A minibinder for a charged helical face of a pyrophosphokinase

This site posed the problem of reaching a few small nonpolar side chains among arginines and carboxylates, which are costly to take out of water. It lay on the helices and neighbouring loops of 2-amino-4-hydroxy-6-hydroxymethyldihydropteridine pyrophosphokinase from Alphaproteobacteria, and the binder was an 84-residue miniprotein. All structures and binding outcomes described here were computed, and none was measured.

Target sequence: MAEAVLSLGGNLGEPRATLARAVEVLCADAAVRLLARSSDYRTPPWGDTDQPAFVNLCILVDTSLSPHDLLARARSVETALGRDRVRERRWGPRTADIDIVSYGDAAGDVIIEDPDLVLPHPRAAERAFVLVPLAEIAPDHRLGGIAVRDLVARLDTSGITRLTSK

Starting binder sequence: QRSEKERRAFLLLLVDFYDALLRRRRARRSGSGRHRALARLSNEELFARAKRKVEESRGQLSSETIKEILETMRDMLEEDEANQ

In the starting model, the binder's first helix ran along the target, with Leu11, Leu12 and Val15 against a patch formed by the target's Val25, Val77, Ala80 and Leu81. Its fourth helix lay by the target's Arg83 and Arg85. Each mutant was made from the best design so far and compared with it.

The first mutant, Glu4→Tyr + Asp19→Trp, increased predicted affinity. Both edits were in the first helix. Glu4 had formed a salt bridge with the target's Arg21, whereas the tyrosine rested against that arginine and hydrogen bonded to Glu24. Asp19 had paired with the target's Arg73. The tryptophan gave up that pairing but spread across Leu65, Asp69, Ala72 and Arg73, hydrogen bonded to the Asp69 backbone and kept a backbone hydrogen bond with Ser76. An indole can cover nonpolar surface while donating a hydrogen bond, which plausibly suited this spot, though the two edits were not separated. Both were carried forward.

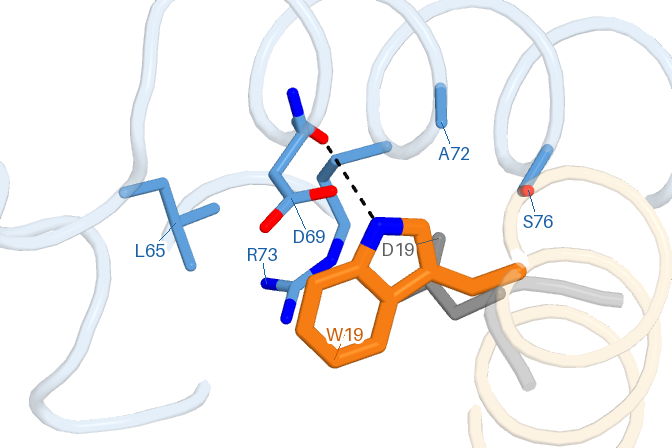
Asp19→Trp, with the old side chain in gray, the new one in orange, and target residues Leu65, Asp69, Ala72, Arg73 and Ser76 in blue. In every panel, a dashed line is a polar contact in that particular model; the text goes by what most predictions agree on, which may be fewer bonds.

With Phe10→Leu, the binder was much less likely to bind, by the model. Phe10, in the first helix, had lain against the target's Asp84, and the mutant could not be placed reliably. Perhaps leucine lacked the ring's reach and flat face, although one contact hardly explained so large a loss. Phe10 stayed.

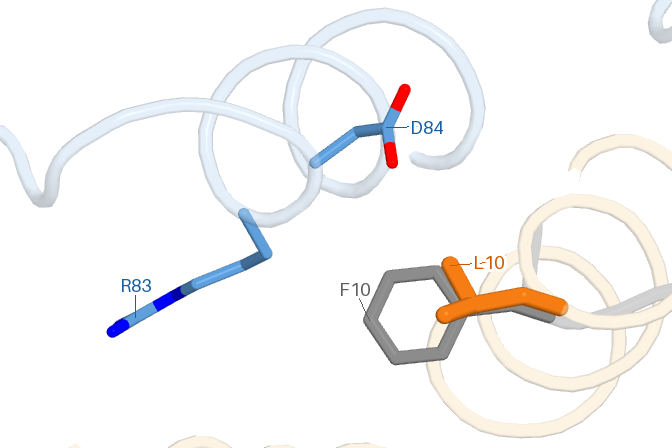
Phe10→Leu beside the target's Arg83 and Asp84.

Glu79→Arg, in the fourth helix, made predicted binding far weaker. The glutamate had formed a salt bridge with the target's Arg83, and no convincing complex emerged after the charge was reversed. Repulsion between the arginines was the likely cause, and the edit was dropped.

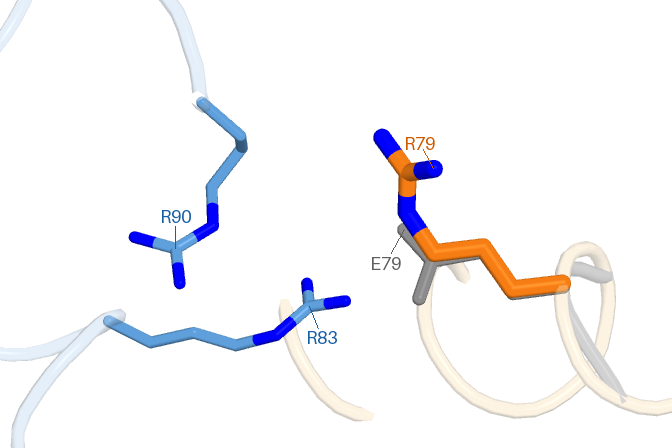
Glu79→Arg laid onto the earlier design's pose, with the target's Arg83 and Arg90.

Predicted affinity fell sharply with Tyr18→Asp. This first-helix tyrosine had covered the target's Ser76 and Thr79, and the mutant had no dependable binding geometry. Aspartate probably covered too little of that surface while bringing a charge that was costly to bury. The tyrosine was retained.

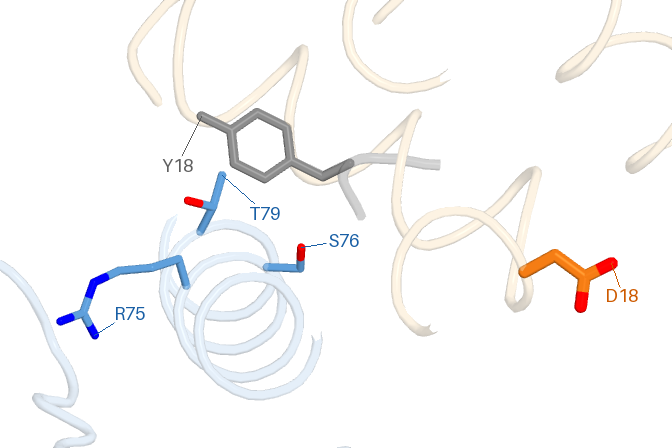
Tyr18→Asp laid onto the earlier design's pose, with the target's Arg75, Ser76 and Thr79.

Leu22→Ile + Arg26→Tyr left predicted binding about the same. Further along the first helix, Leu22 had touched the target's Ala72, and isoleucine reached Arg75 and Ser76 as well. Tyr26 stayed against the target's His68 but lacked the arginine's hydrogen bond. Elsewhere, the binder's His35 gained a hydrogen bond to the target's Asp69, while Arg23 lost its salt bridge there and Trp19 lost some contact. Gains and losses seemed to cancel, and neither edit was kept.

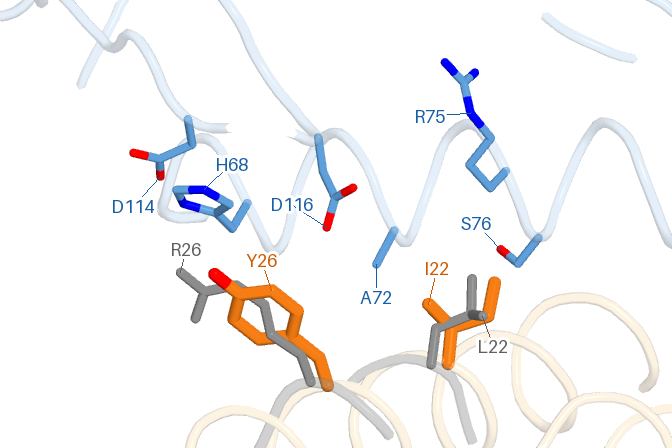
Leu22→Ile + Arg26→Tyr with the target's His68, Ala72, Arg75, Ser76, Asp114 and Asp116.

Leu12→Met + Arg26→Phe was expected to reduce affinity greatly. Leu12 had sat against the target's Val25 and Ala28, and Arg26 against His68, but the mutant's placement was uncertain. Since a ring at position 26 had just been tolerated, suspicion fell on the more flexible methionine. Phenylalanine, however, lacks tyrosine's hydroxyl, so either edit could have been responsible. Both were discarded.

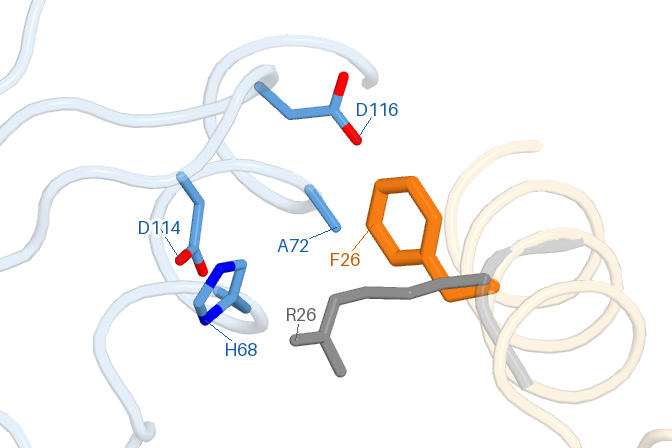
Arg26→Phe near the target's His68, Ala72, Asp114 and Asp116.

For Met76→Trp, predicted binding was far stronger. This fourth-helix methionine had touched only the target's Arg83, whereas tryptophan lay against both Arg83 and Thr79. The binder's Asp75 also gained a salt bridge to Arg83, and its Glu68 reached the target's Arg87. A broad, rigid ring makes a good partner for an arginine side chain, and it may have steadied this helix on the target. The mutant became the best design so far.

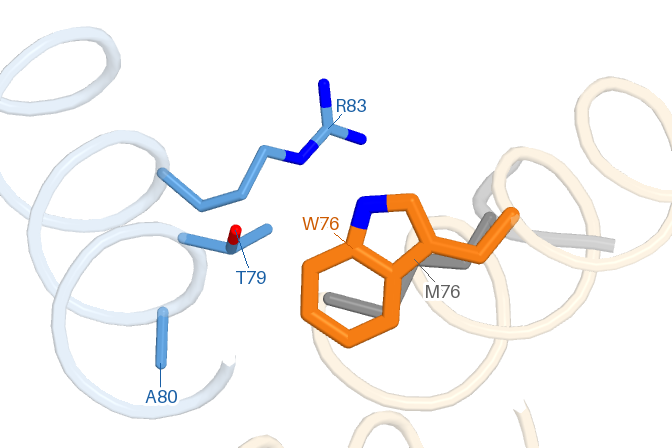
Met76→Trp with the target's Thr79, Ala80 and Arg83.

Leu11→Ser caused a large decrease in predicted affinity. Leu11 had occupied the middle of the nonpolar patch, touching the target's Val25, Ala80 and Leu81 along with Arg21 and Asp84. No trustworthy complex was found with serine, which was presumably too small and polar to fill that space. The leucine remained.

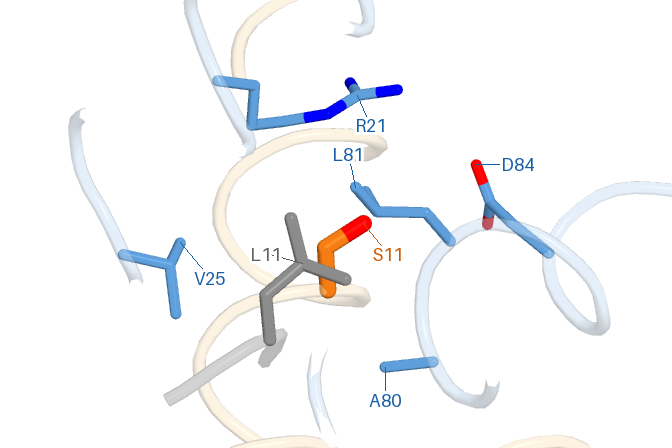
Leu11→Ser among the target's Arg21, Val25, Ala80, Leu81 and Asp84.

By the model, Thr72→Glu made binding much less likely. The threonine, in the fourth helix, had rested on the target's Arg83. Glutamate kept that contact and added salt bridges to Arg83 and Arg87, but the binder's Asp75 lost its bridge to Arg83 and Glu68 lost touch with Arg87. The new carboxylate may simply have competed with its acidic neighbours, though the contacts did not account for the size of the drop. The edit was set aside.

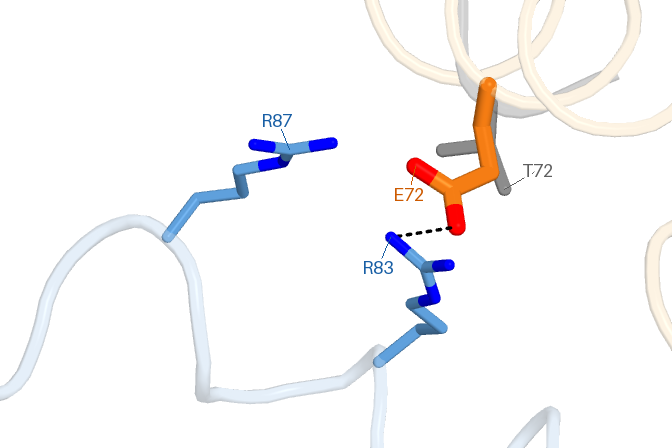
Thr72→Glu with the target's Arg83 and Arg87.

Tyr18→Lys weakened predicted binding severely. The ring's contacts with the target's Ser76 and Thr79 gave way to no well-defined complex. As both charges had now fared badly here, the trouble seemed to be loss of the ring or burial of a charge of either sign. Lysine was not adopted.

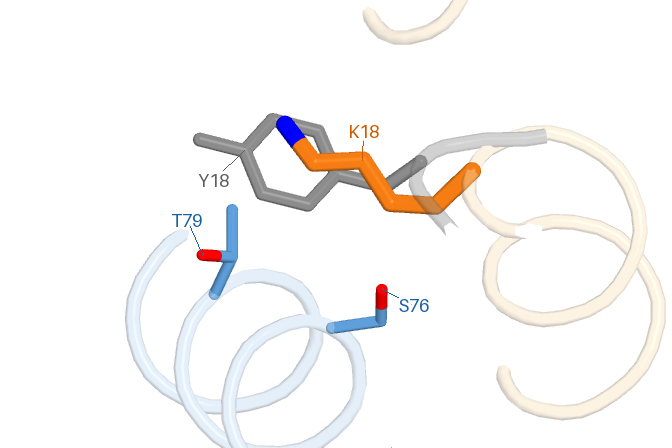
Tyr18→Lys beside the target's Ser76 and Thr79.

With Leu12→Phe + Tyr18→Met, predicted affinity dropped steeply. The model could not settle on a complex for this mutant, which altered the residues facing the target's Val25 and Ala28 and its Ser76 and Thr79. Phenylalanine may have crowded the former pair, or methionine may have been a poor substitute for a ring on the latter. The effects could not be separated, and neither edit went forward.

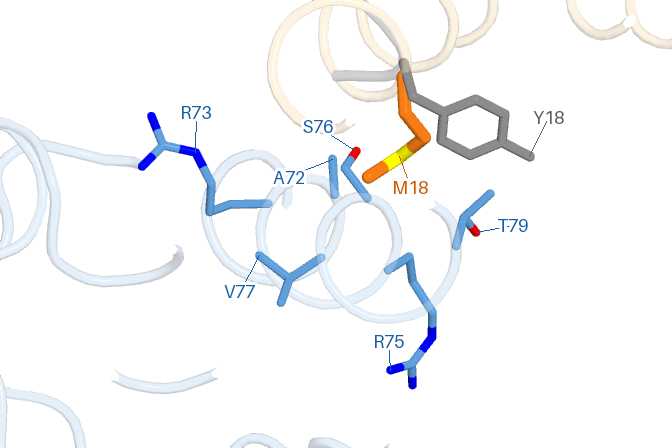
Tyr18→Met laid onto the earlier design's pose, with the target's Ala72, Arg73, Arg75, Ser76, Val77 and Thr79.

Arg7→Gln + Tyr18→Asp was also expected to reduce affinity heavily. Arg7, early in the first helix, had formed a salt bridge with the target's Asp84 while lying close to the like charge of Arg21. Glutamine would remove both attraction and repulsion, but no reliable complex was obtained. Asp18 had already been damaging alone, so this discarded mutant said little about position 7.

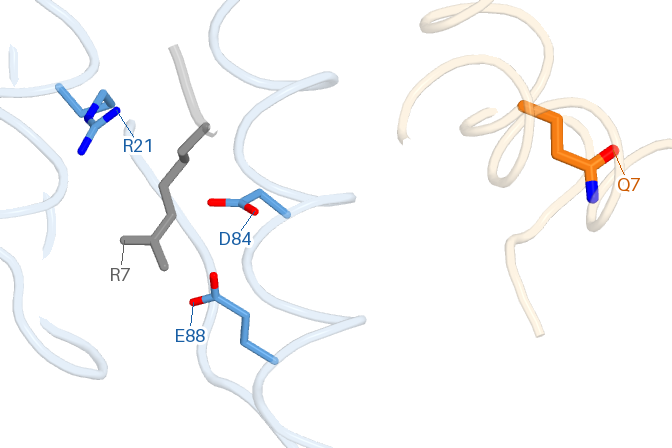
Arg7→Gln laid onto the earlier design's pose, with the target's Arg21, Asp84 and Glu88.

Tyr4→Asp made little difference to predicted affinity. The tyrosine's contacts with the target's Arg21 and Glu24, including its hydrogen bond, were exchanged for a salt bridge to Arg21. This end of the helix apparently accepted either chemistry, hinting that Trp19 had supplied more of the first mutant's gain. Tyr4 was left in place.

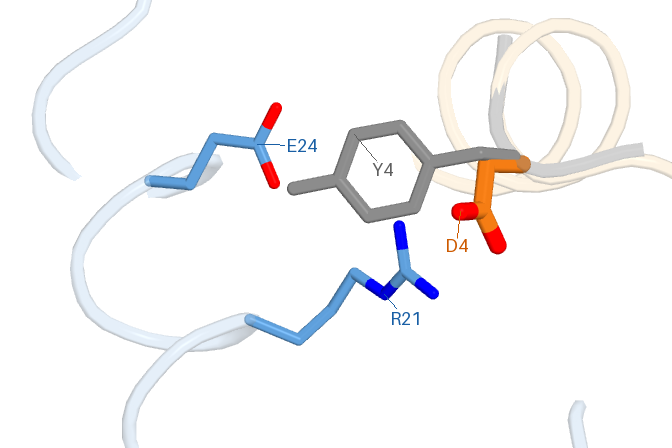
Tyr4→Asp with the target's Arg21 and Glu24.

Predicted binding was far weaker with Leu14→Gln. This first-helix leucine had only grazed the target's Ala80 and Arg83, so direct contacts did not explain why the mutant lacked a credible complex. Leucine may have supported the binder's own packing or sheltered the nonpolar patch from water. It was retained.

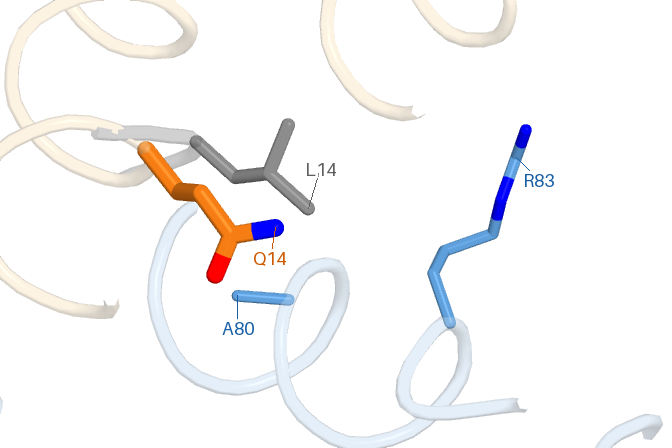
Leu14→Gln near the target's Ala80 and Arg83.

Tyr18→His increased predicted affinity. Histidine kept the tyrosine's contacts with the target's Ser76 and Thr79 and added a hydrogen bond to Ser76. The binder's His35 came against the target's Asp69, while Leu12 lost contact with Ala28 and Glu68 with Arg87. Unlike aspartate, lysine or methionine, histidine preserved a flat ring, and its nitrogens probably suited this hydroxyl-bearing surface. The edit was kept.

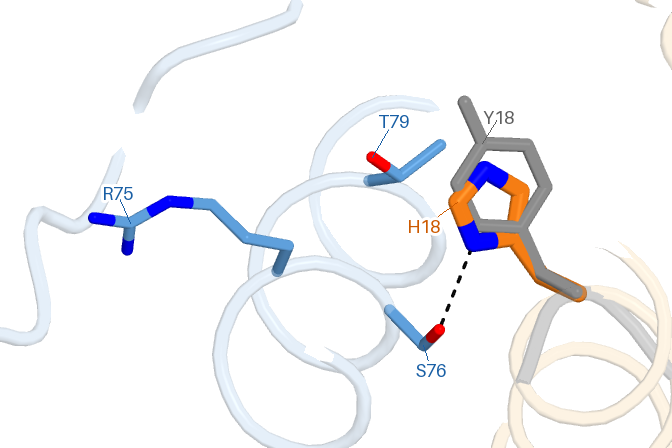
Tyr18→His with the target's Arg75, Ser76 and Thr79.

That mutant was the best design overall, carrying Glu4→Tyr + Tyr18→His + Asp19→Trp + Met76→Trp. Its interface was modelled with confidence, and its predicted binding was far stronger than the starting design's.

Final binder sequence: QRSYKERRAFLLLLVDFHWALLRRRRARRSGSGRHRALARLSNEELFARAKRKVEESRGQLSSETIKEILETMRDWLEEDEANQ

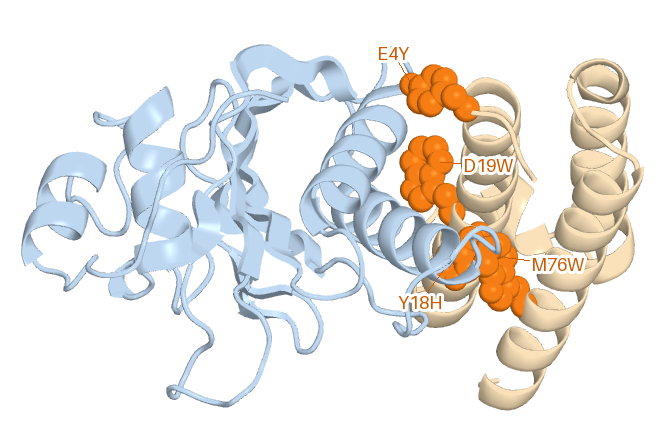
The final complex, with the target in pale blue, the binder in pale orange and the side chains that differ from the start as orange spheres.

Taken together, the predictions favored a nonpolar centre bordered by rings. On the binder, that meant Leu11 on the target's Val25, Ala80 and Leu81, with Leu14 and Phe10 preserved nearby. Leu12 and Val15 completed the patch, though neither was tested alone. The preferred rings were histidine at position 18 against the target's Ser76 and Thr79, tryptophan at 76 by Thr79 and Arg83, and probably tryptophan at 19 across Leu65, Ala72 and Arg73. Around Arg83, the model favored keeping the binder's Thr72 and Glu79, while position 4, and perhaps 22 and 26, allowed some latitude. The changes to avoid were polar residues at 11 or 14, loss of the ring at 10, aspartate or lysine at 18, a positive charge at 79, and an extra carboxylate at 72, even though it formed new salt bridges.